The target is an HTH cro/C1-type domain-containing protein from Eubacteriales, with this sequence: MERFGVKLRQLREDKGLTQQEFASLLDMNRATISHYESNLSYPCADVLVKMANFFHVSVDQLLGRSGISVDVFDGLTEEQIQSVQEIMRQYRDMNHRLSQYEHSHCES

The starting binder is a nanobody of 115 residues: EVQLVESGGGLVQTGDSLRLSCAASGSISDAQQVAWFRQAPGKQRELVARVDLYGSTKYADFAKVRFTISRDTAKQTVYLQMSSLRPEDTAVYYCAVIKRSGVYWGQGTQVTVSS

Structure prediction before any mutation:
Amino acid sequence: MERFGVKLRQLREDKGLTQQEFASLLDMNRATISHYESNLSYPCADVLVKMANFFHVSVDQLLGRSGISVDVFDGLTEEQIQSVQEIMRQYRDMNHRLSQYEHSHCES
Amino acid sequence: EVQLVESGGGLVQTGDSLRLSCAASGSISDAQQVAWFRQAPGKQRELVARVDLYGSTKYADFAKVRFTISRDTAKQTVYLQMSSLRPEDTAVYYCAVIKRSGVYWGQGTQVTVSS
């Protein structure tokens, strides 16, 4: 929990935002952001989700739990994992090929 | 990566209307939010209006009745329609685009409202 304020400040500064600008974009006041970054108070779950969505990170990353492994395949057999991974691989490859096709045909 | 160029500012009189434009060099279709901020001399930059991906808007109290934010994703442009301008609206107005890749700012356009 001590890491939350540091992580929040780092994410905000990486975006180049002042506390006031960031608060405005989240419909919050600056003083509240200042308290979060100083660990004087902690946001409720809905505010955590709002922040995580804004930064495109998980709530776990925002809370500084990035060293905790989240097994997205938990509860799946090895064969099921392989199947899901192959499907994902095919979609990524398909998307990459479509991007290359667009560039090739847009040459002037 | 996205470059923003504001235009439409200038010197106007109290009660006038003005439309600001912000042209983007890249796509803003995937932007989480697009926004206008303003900075008066000696003050911090403050939100004027923002609109998210789904069309939900938020306006500062001073702007709620008089200003309208919009975007044209086909033209990659953000607009701020300002009406009933007052001397206290005098500021540099900045366009901002909030994307997954970062927050992009324009260089600003001066709006000066004379009494």

The site combines helical residues of the target (Lys15, Gln20, Glu21, Ser24, Leu25, Asn53, Phe54 and Phe55) with its loop residues Leu17, Asp27 and His56. The nanobody's CDR1 reaches target Leu25, Asn53, Phe54 and His56, CDR2 meets Ser24, Leu25 and Asp27, and CDR3 spans Lys15, Leu17, Leu25, Phe54 and His56. The framework lies against target Glu21, Ser24 and Leu25. Numbering is sequential along each chain and follows no antibody scheme.

All structures, gains, losses and neutral effects here are computed estimates, not measurements. Each variant is built on and compared with the working design, the best one so far.

For this binder, I98D, R100Y, G102R and V103I together are predicted to hinder binding severely. The variant has no reliable pose, so only the old contacts can guide us. Ile98 rests on target Leu25 and Phe54, where burying a carboxylate would probably be costly, and replacing Arg100 puts its hydrogen bond to target His56 at risk.

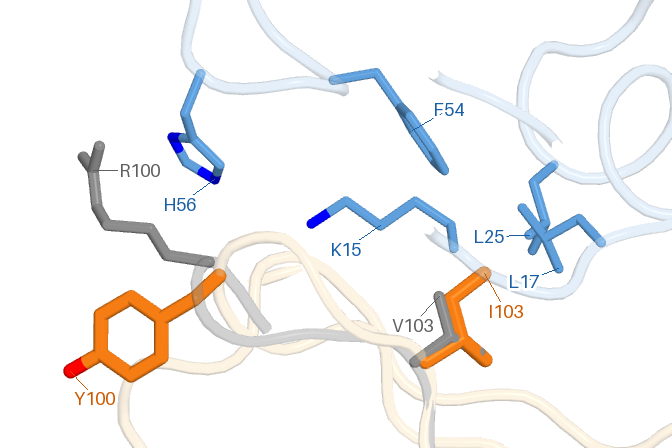
R100Y and V103I overlaid on the earlier pose near target Lys15, Leu17 and His56, with old side chains gray, new ones orange and target residues blue. Each close-up shows one of several predicted models, with close polar atoms joined by dashes; some don't hold up in repeat predictions, and the text doesn't count them.

With Q32N, A35G, I98N and G102R, the binder is predicted to be far looser than the working design. Its placement is uncertain. Gln32 hydrogen-bonds to target His56 and the backbone of Asn53 and Phe54, which a shorter asparagine may not reach, while Asn98 offers less hydrophobic surface than isoleucine.

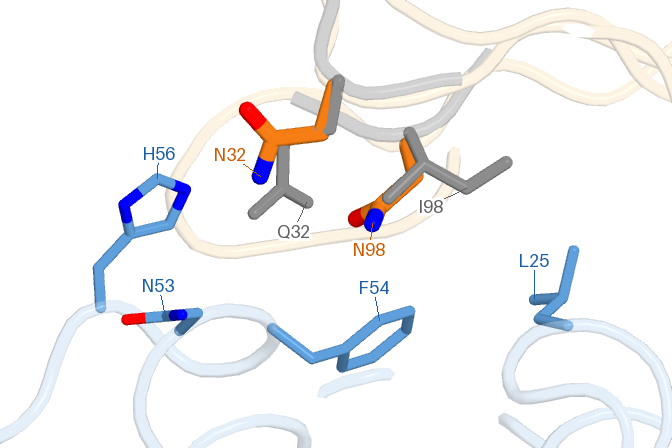
Q32N and I98N overlaid on the earlier pose, with target Leu25, Asn53, Phe54 and His56.

In silico, Q32G, Q33F and Y54D should lower affinity sharply. No dependable complex emerges. Tyr54 has no steady contact, so suspicion falls on the glutamines: Gln33 hydrogen-bonds to the backbone of target Leu25, and neither glycine nor phenylalanine has a side-chain donor.

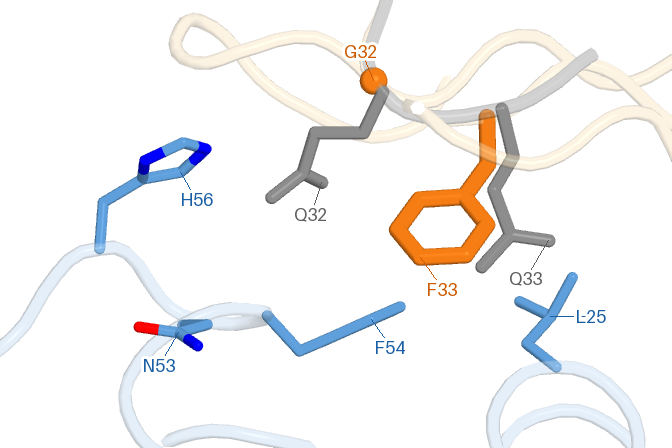
Q32G and Q33F on the earlier pose, beside target Leu25, Asn53, Phe54 and His56.

Following R50Y, I98Y, R100E and S101P, predicted binding is greatly reduced. The new contacts cannot be assigned. Arg50 hydrogen-bonds to the backbone of target Ser24 and lies against Leu25, a fit that a rigid ring may not reproduce. Tyr98 adds bulk, Glu100 reverses a charge and Pro101 constrains the loop, and any of these could contribute.

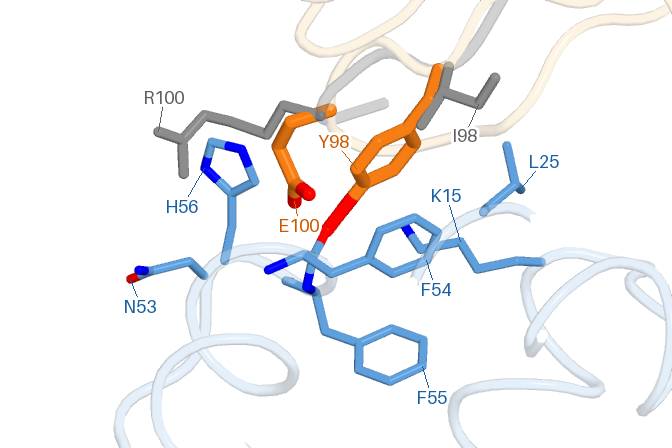
I98Y and R100E with target Lys15, Leu25, Phe54 and His56.

Q33H, A35V and R100H are expected to hinder binding badly. The model settles on no clear pose. Histidines may miss the hydrogen bonds that Gln33 and Arg100 make to target Leu25 and His56, and valine could crowd a spot where Ala35 only grazes that leucine.

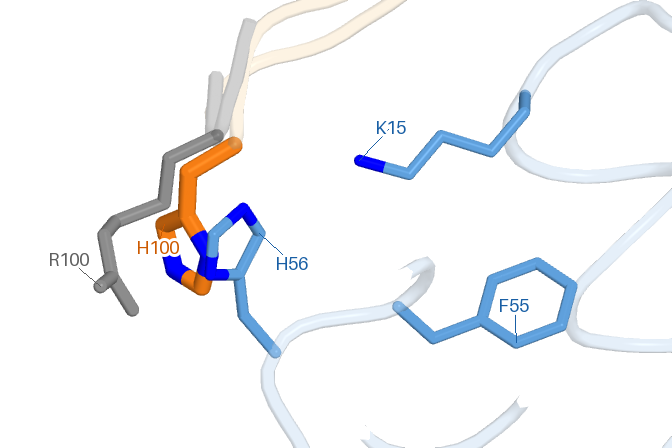
R100H on the earlier pose, near target Lys15, Phe55 and His56.

With R50K and R100T, the binder is predicted to be tighter than the working design. Lys50 keeps the hydrogen bond to the backbone of target Ser24 and trades packing on Leu25 for a bond to its backbone and a salt bridge with Asp27. Thr100 still rests on target His56 but loses the hydrogen bonds to it and to Lys15, and Gln32 lets go of target Phe54 and His56. The lysine, whose amine suits backbone carbonyls and a carboxylate, seems the likelier source of the gain, though it is not tested alone. Both substitutions are carried forward.

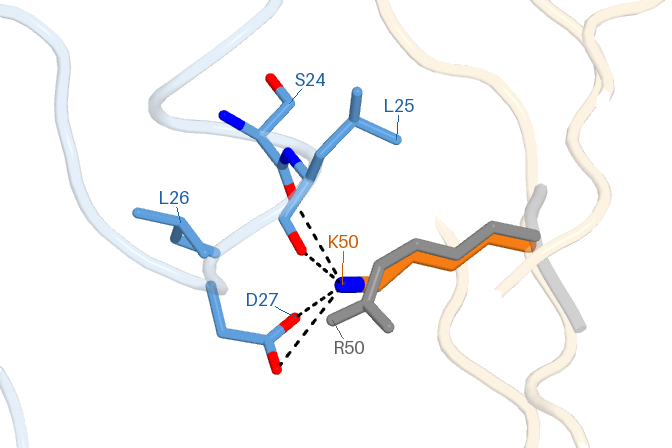
R50K with target Ser24, Leu25, Leu26 and Asp27.

In silico, Q33I, K50V and I98M should lower affinity substantially. There is no trustworthy pose, but aliphatic side chains at 33 and 50 cannot hydrogen-bond to the target backbone or pair with its Asp27. Those losses could mask whatever methionine does at 98.

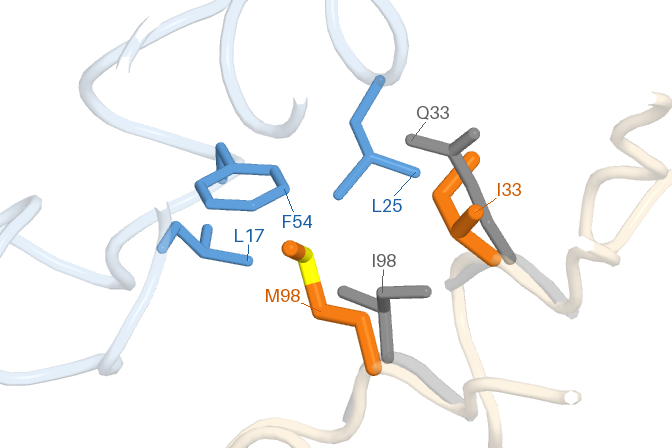
I98M and Q33I on the earlier pose, with target Leu17, Leu25 and Phe54.

Following T100D and G102T, modelled binding is reduced. Asp100 keeps little of the threonine's packing on target His56, and Thr102, like the glycine, only brushes target Lys15. Ser101 picks up contacts with both, but Gln32 loses its bond to target Asn53 and Ile98 leaves target Phe54, apparently a poor exchange.

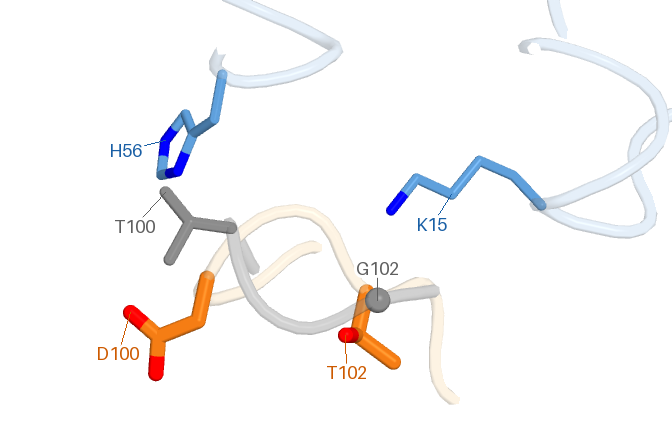
T100D and G102T with target Lys15 and His56.

For this binder, A35F, K58R, I98V and T100S are predicted to hinder binding strongly. The complex is poorly defined. Val98 and Ser100 trim side chains that rest on target Leu25, Phe54 and His56, while Phe35 puts a large ring where there may be no room.

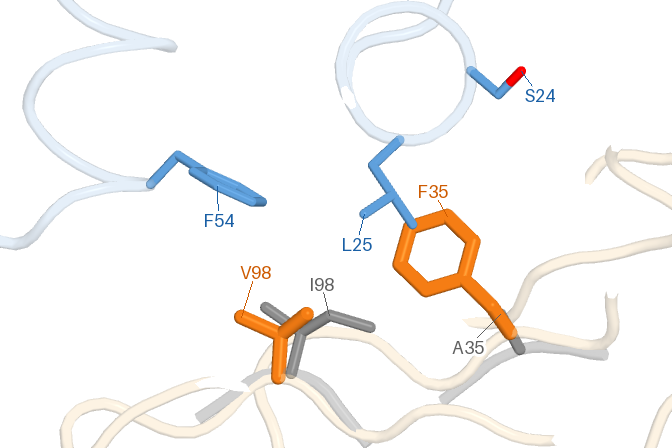
I98V and A35F on the earlier pose, near target Ser24, Leu25 and Phe54.

Q33E with T100R gives a binder computed to be much looser than the working design. Glu33 loses the hydrogen bond to the backbone of target Leu25, and Lys50 loses its bond to target Ser24. Arg100 keeps the packing on target His56, and Gln32 and Val103 regain contacts, without compensating. Glutamate has glutamine's shape but no side-chain donor, which suggests the amide matters, although the arginine may share the blame.

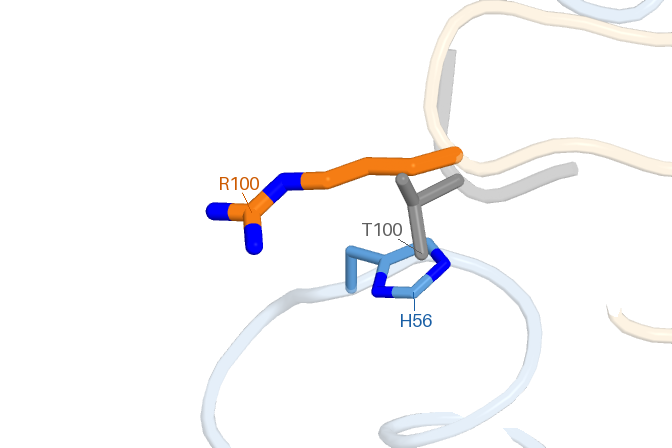
T100R beside target His56.

In silico, Q33R, T100L, G102D and V103L should cut affinity steeply. Without a credible pose the cause stays open. Arginine can donate hydrogen bonds but may be too long to replace Gln33 at target Leu25, and the leucines reshape the surfaces that meet target His56 and Leu17.

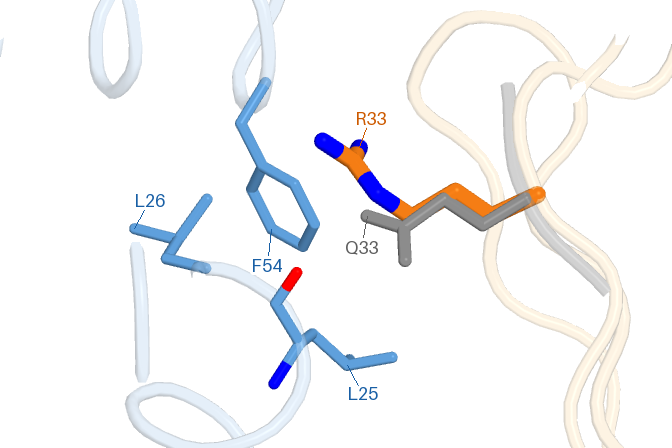
Q33R with target Leu25, Leu26 and Phe54.

Following Q32N, K50E, S101R and G102D, predicted binding falls a long way. The geometry is unresolved, but the charges look unfavorable: Glu50 would face target Asp27 in place of a salt bridge, and Arg101 would sit near target Lys15.

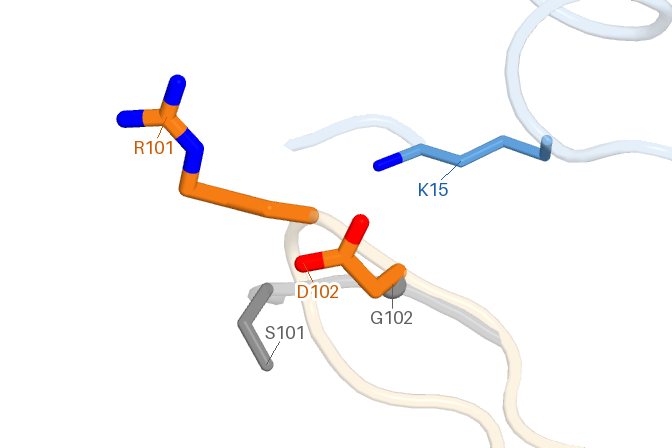
S101R and G102D on the earlier pose, near target Lys15.

K50F, T100S and V103S are expected to hinder binding greatly. No firm placement is found. Phenylalanine cannot make any of the polar contacts of Lys50, and the serines remove carbon from side chains that lie against target His56 and Leu17.

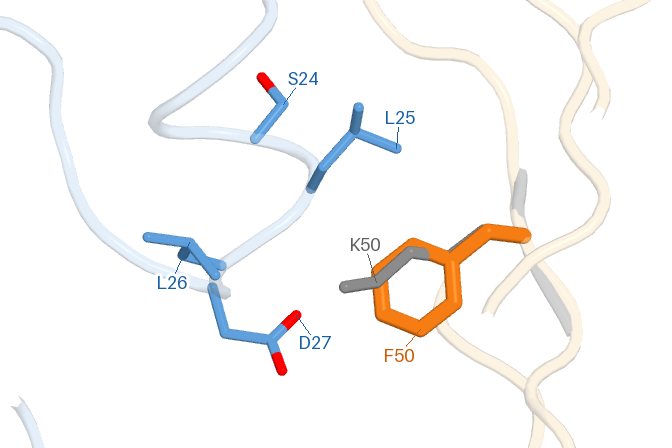
K50F on the earlier pose, with target Ser24, Leu25 and Asp27.

With Q32M, Q33N and G102S, the modelled binder is far looser than the working design. Met32 leans on target Phe54 in place of the bond to the Asn53 backbone, and Asn33 has no steady contact, presumably falling short of target Leu25. Ser102 only skims target Lys15. Thr100 and Val103 gain contacts with that lysine, but these seem not to offset the lost CDR1 hydrogen bonds.

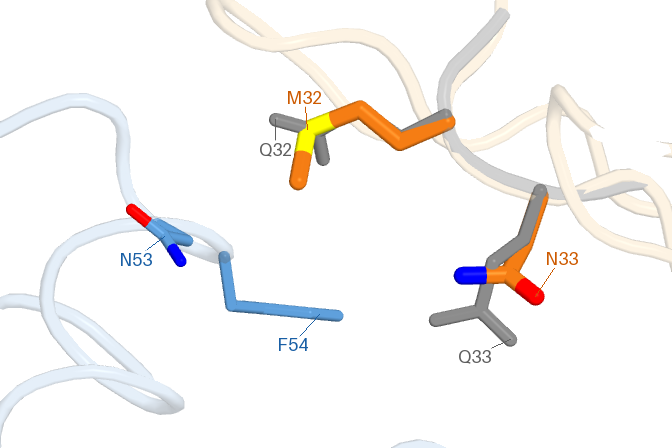
Q32M and Q33N near target Asn53 and Phe54, with the old binder overlaid on the new pose.

In silico, Q32Y and I98N should lower affinity sharply. Tyr32 exchanges the bond to target Asn53 for packing on His56, while Asn98 gives up the isoleucine's seat on target Leu25 and Phe54 and makes only glancing contacts. Either loss could account for the drop.

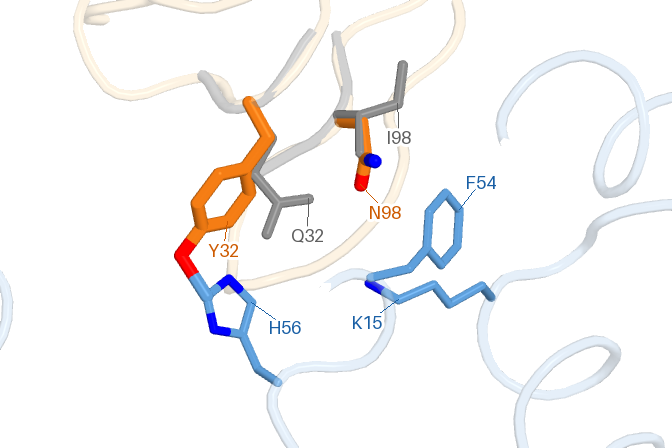
I98N and Q32Y near target Lys15, Phe54 and His56, with the old binder overlaid on the new pose.

Following I98H, T100R and S101G, predicted binding is enhanced. His98 leaves target Leu25 but both lies against Phe54 and hydrogen-bonds to its backbone, so polarity seems acceptable here when packing comes with it. Gly101 makes a backbone hydrogen bond to target Lys15, which the serine hardly reached, perhaps because the loop turns more freely. Arg100 only grazes target His56, while Gln33 and Trp105 gain packing on target Leu25 and Leu17, respectively. All three substitutions enter the working design, their separate shares unknown.

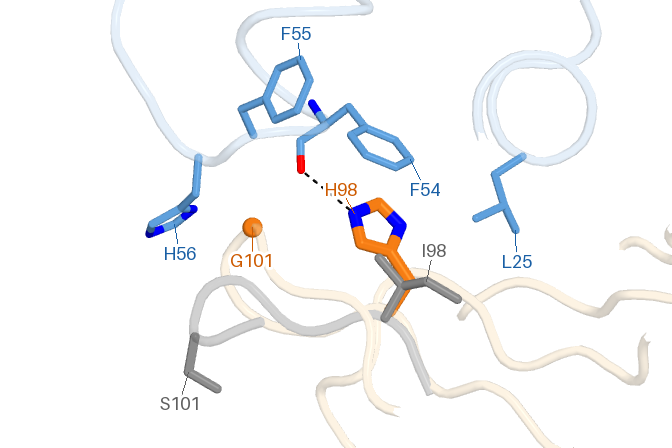
I98H and S101G with target Leu25, Phe54, Phe55 and His56.

For this binder, Y54D and T57I are predicted to be roughly binding-neutral. Neither position has a steady target contact before or after. Elsewhere Arg100 settles onto target His56, but Lys50 loses its bond to target Leu25 and the binder's Asp52 approaches the like charge of target Asp27. These shifts may cancel, and the working design stays as it is.

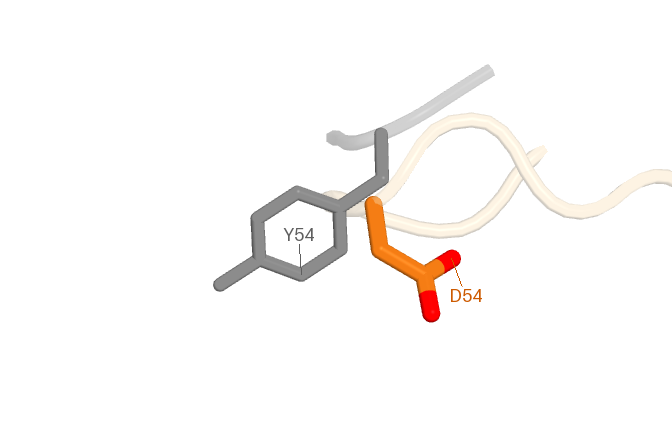
Y54D, with no target residue close enough to be drawn.

Q33E with V103I is expected to leave the binder much looser than the working design. The pose is unreliable. Isoleucine could crowd target Leu17, but Q33E has now accompanied a large drop with different partners, which points toward the missing donor for the backbone of target Leu25.

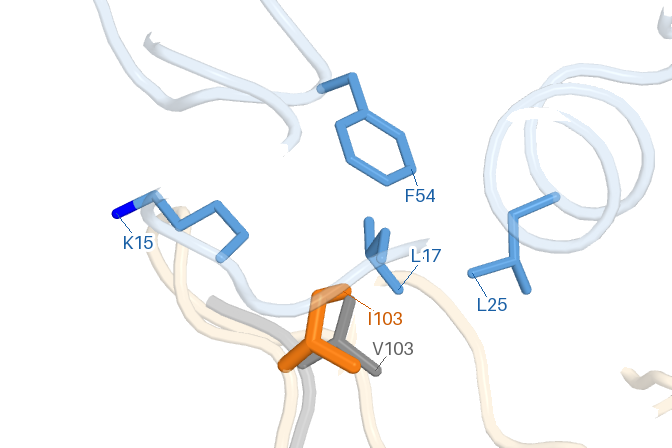
V103I on the earlier pose, with target Lys15, Leu17, Leu25 and Phe54.

In silico, Y54D, S56N, T57I and G102S should raise affinity. Ser102 hydrogen-bonds to target Lys15, which the glycine only brushed, and Arg100 rests on target His56. The CDR2 substitutions make no steady contact, and Y54D with T57I was about neutral, so the serine is a plausible contributor, though S56N cannot be excluded. G102S made no such bond alongside Q32M and Q33N, so it may depend on the remodelled CDR3. All four substitutions are kept.

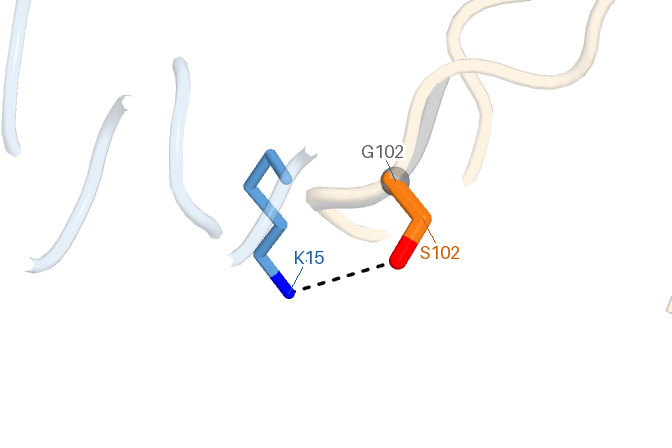
G102S near target Lys15, with the old binder overlaid on the new pose.

The best design overall carries R50K, Y54D, S56N, T57I, I98H, S101G and G102S. It has a confidently modelled interface and is predicted to bind far better than the start: EVQLVESGGGLVQTGDSLRLSCAASGSISDAQQVAWFRQAPGKQRELVAKVDLDGNIKYADFAKVRFTISRDTAKQTVYLQMSSLRPEDTAVYYCAVHKRGSVYWGQGTQVTVSS

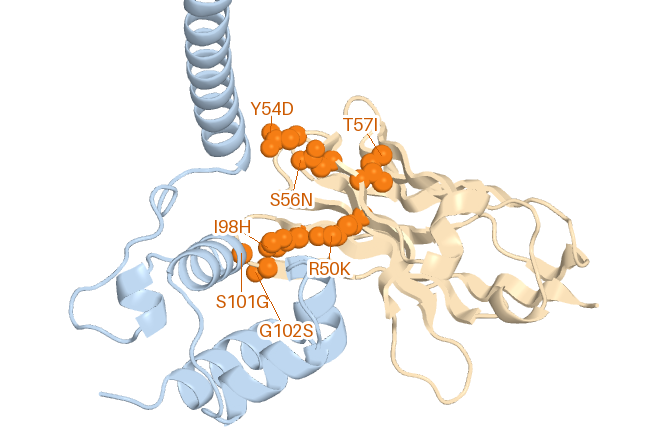
The final complex, with the target pale blue, the binder pale orange and side chains that differ from the start as orange spheres.

The predictions favor a binder that offers hydrogen-bond donors to this target's exposed backbone while covering the hydrophobic side chains nearby. That means Gln32 for target Asn53, Gln33 for target Leu25, Lys50 for target Leu25 and Asp27, and His98 to both pack against and hydrogen-bond to target Phe54. Further along CDR3, they favor small residues, Gly101 and Ser102, at target Lys15, with Arg100 against target His56 (threonine also packs there) and Val103 against target Leu17. Lys58 adds a salt bridge to target Asp27. The framework's Phe37, Leu47 and Trp105 cover target Leu17, Glu21, Ser24 and Leu25, and its Arg45 pairs with target Glu21, though these framework positions are never varied.

The predictions disfavor replacing either CDR1 glutamine, removing the positive charge at 50, putting a short polar side chain at 98, or placing an acid at 100. Because every variant combines substitutions, each of these preferences is an inference from patterns across variants.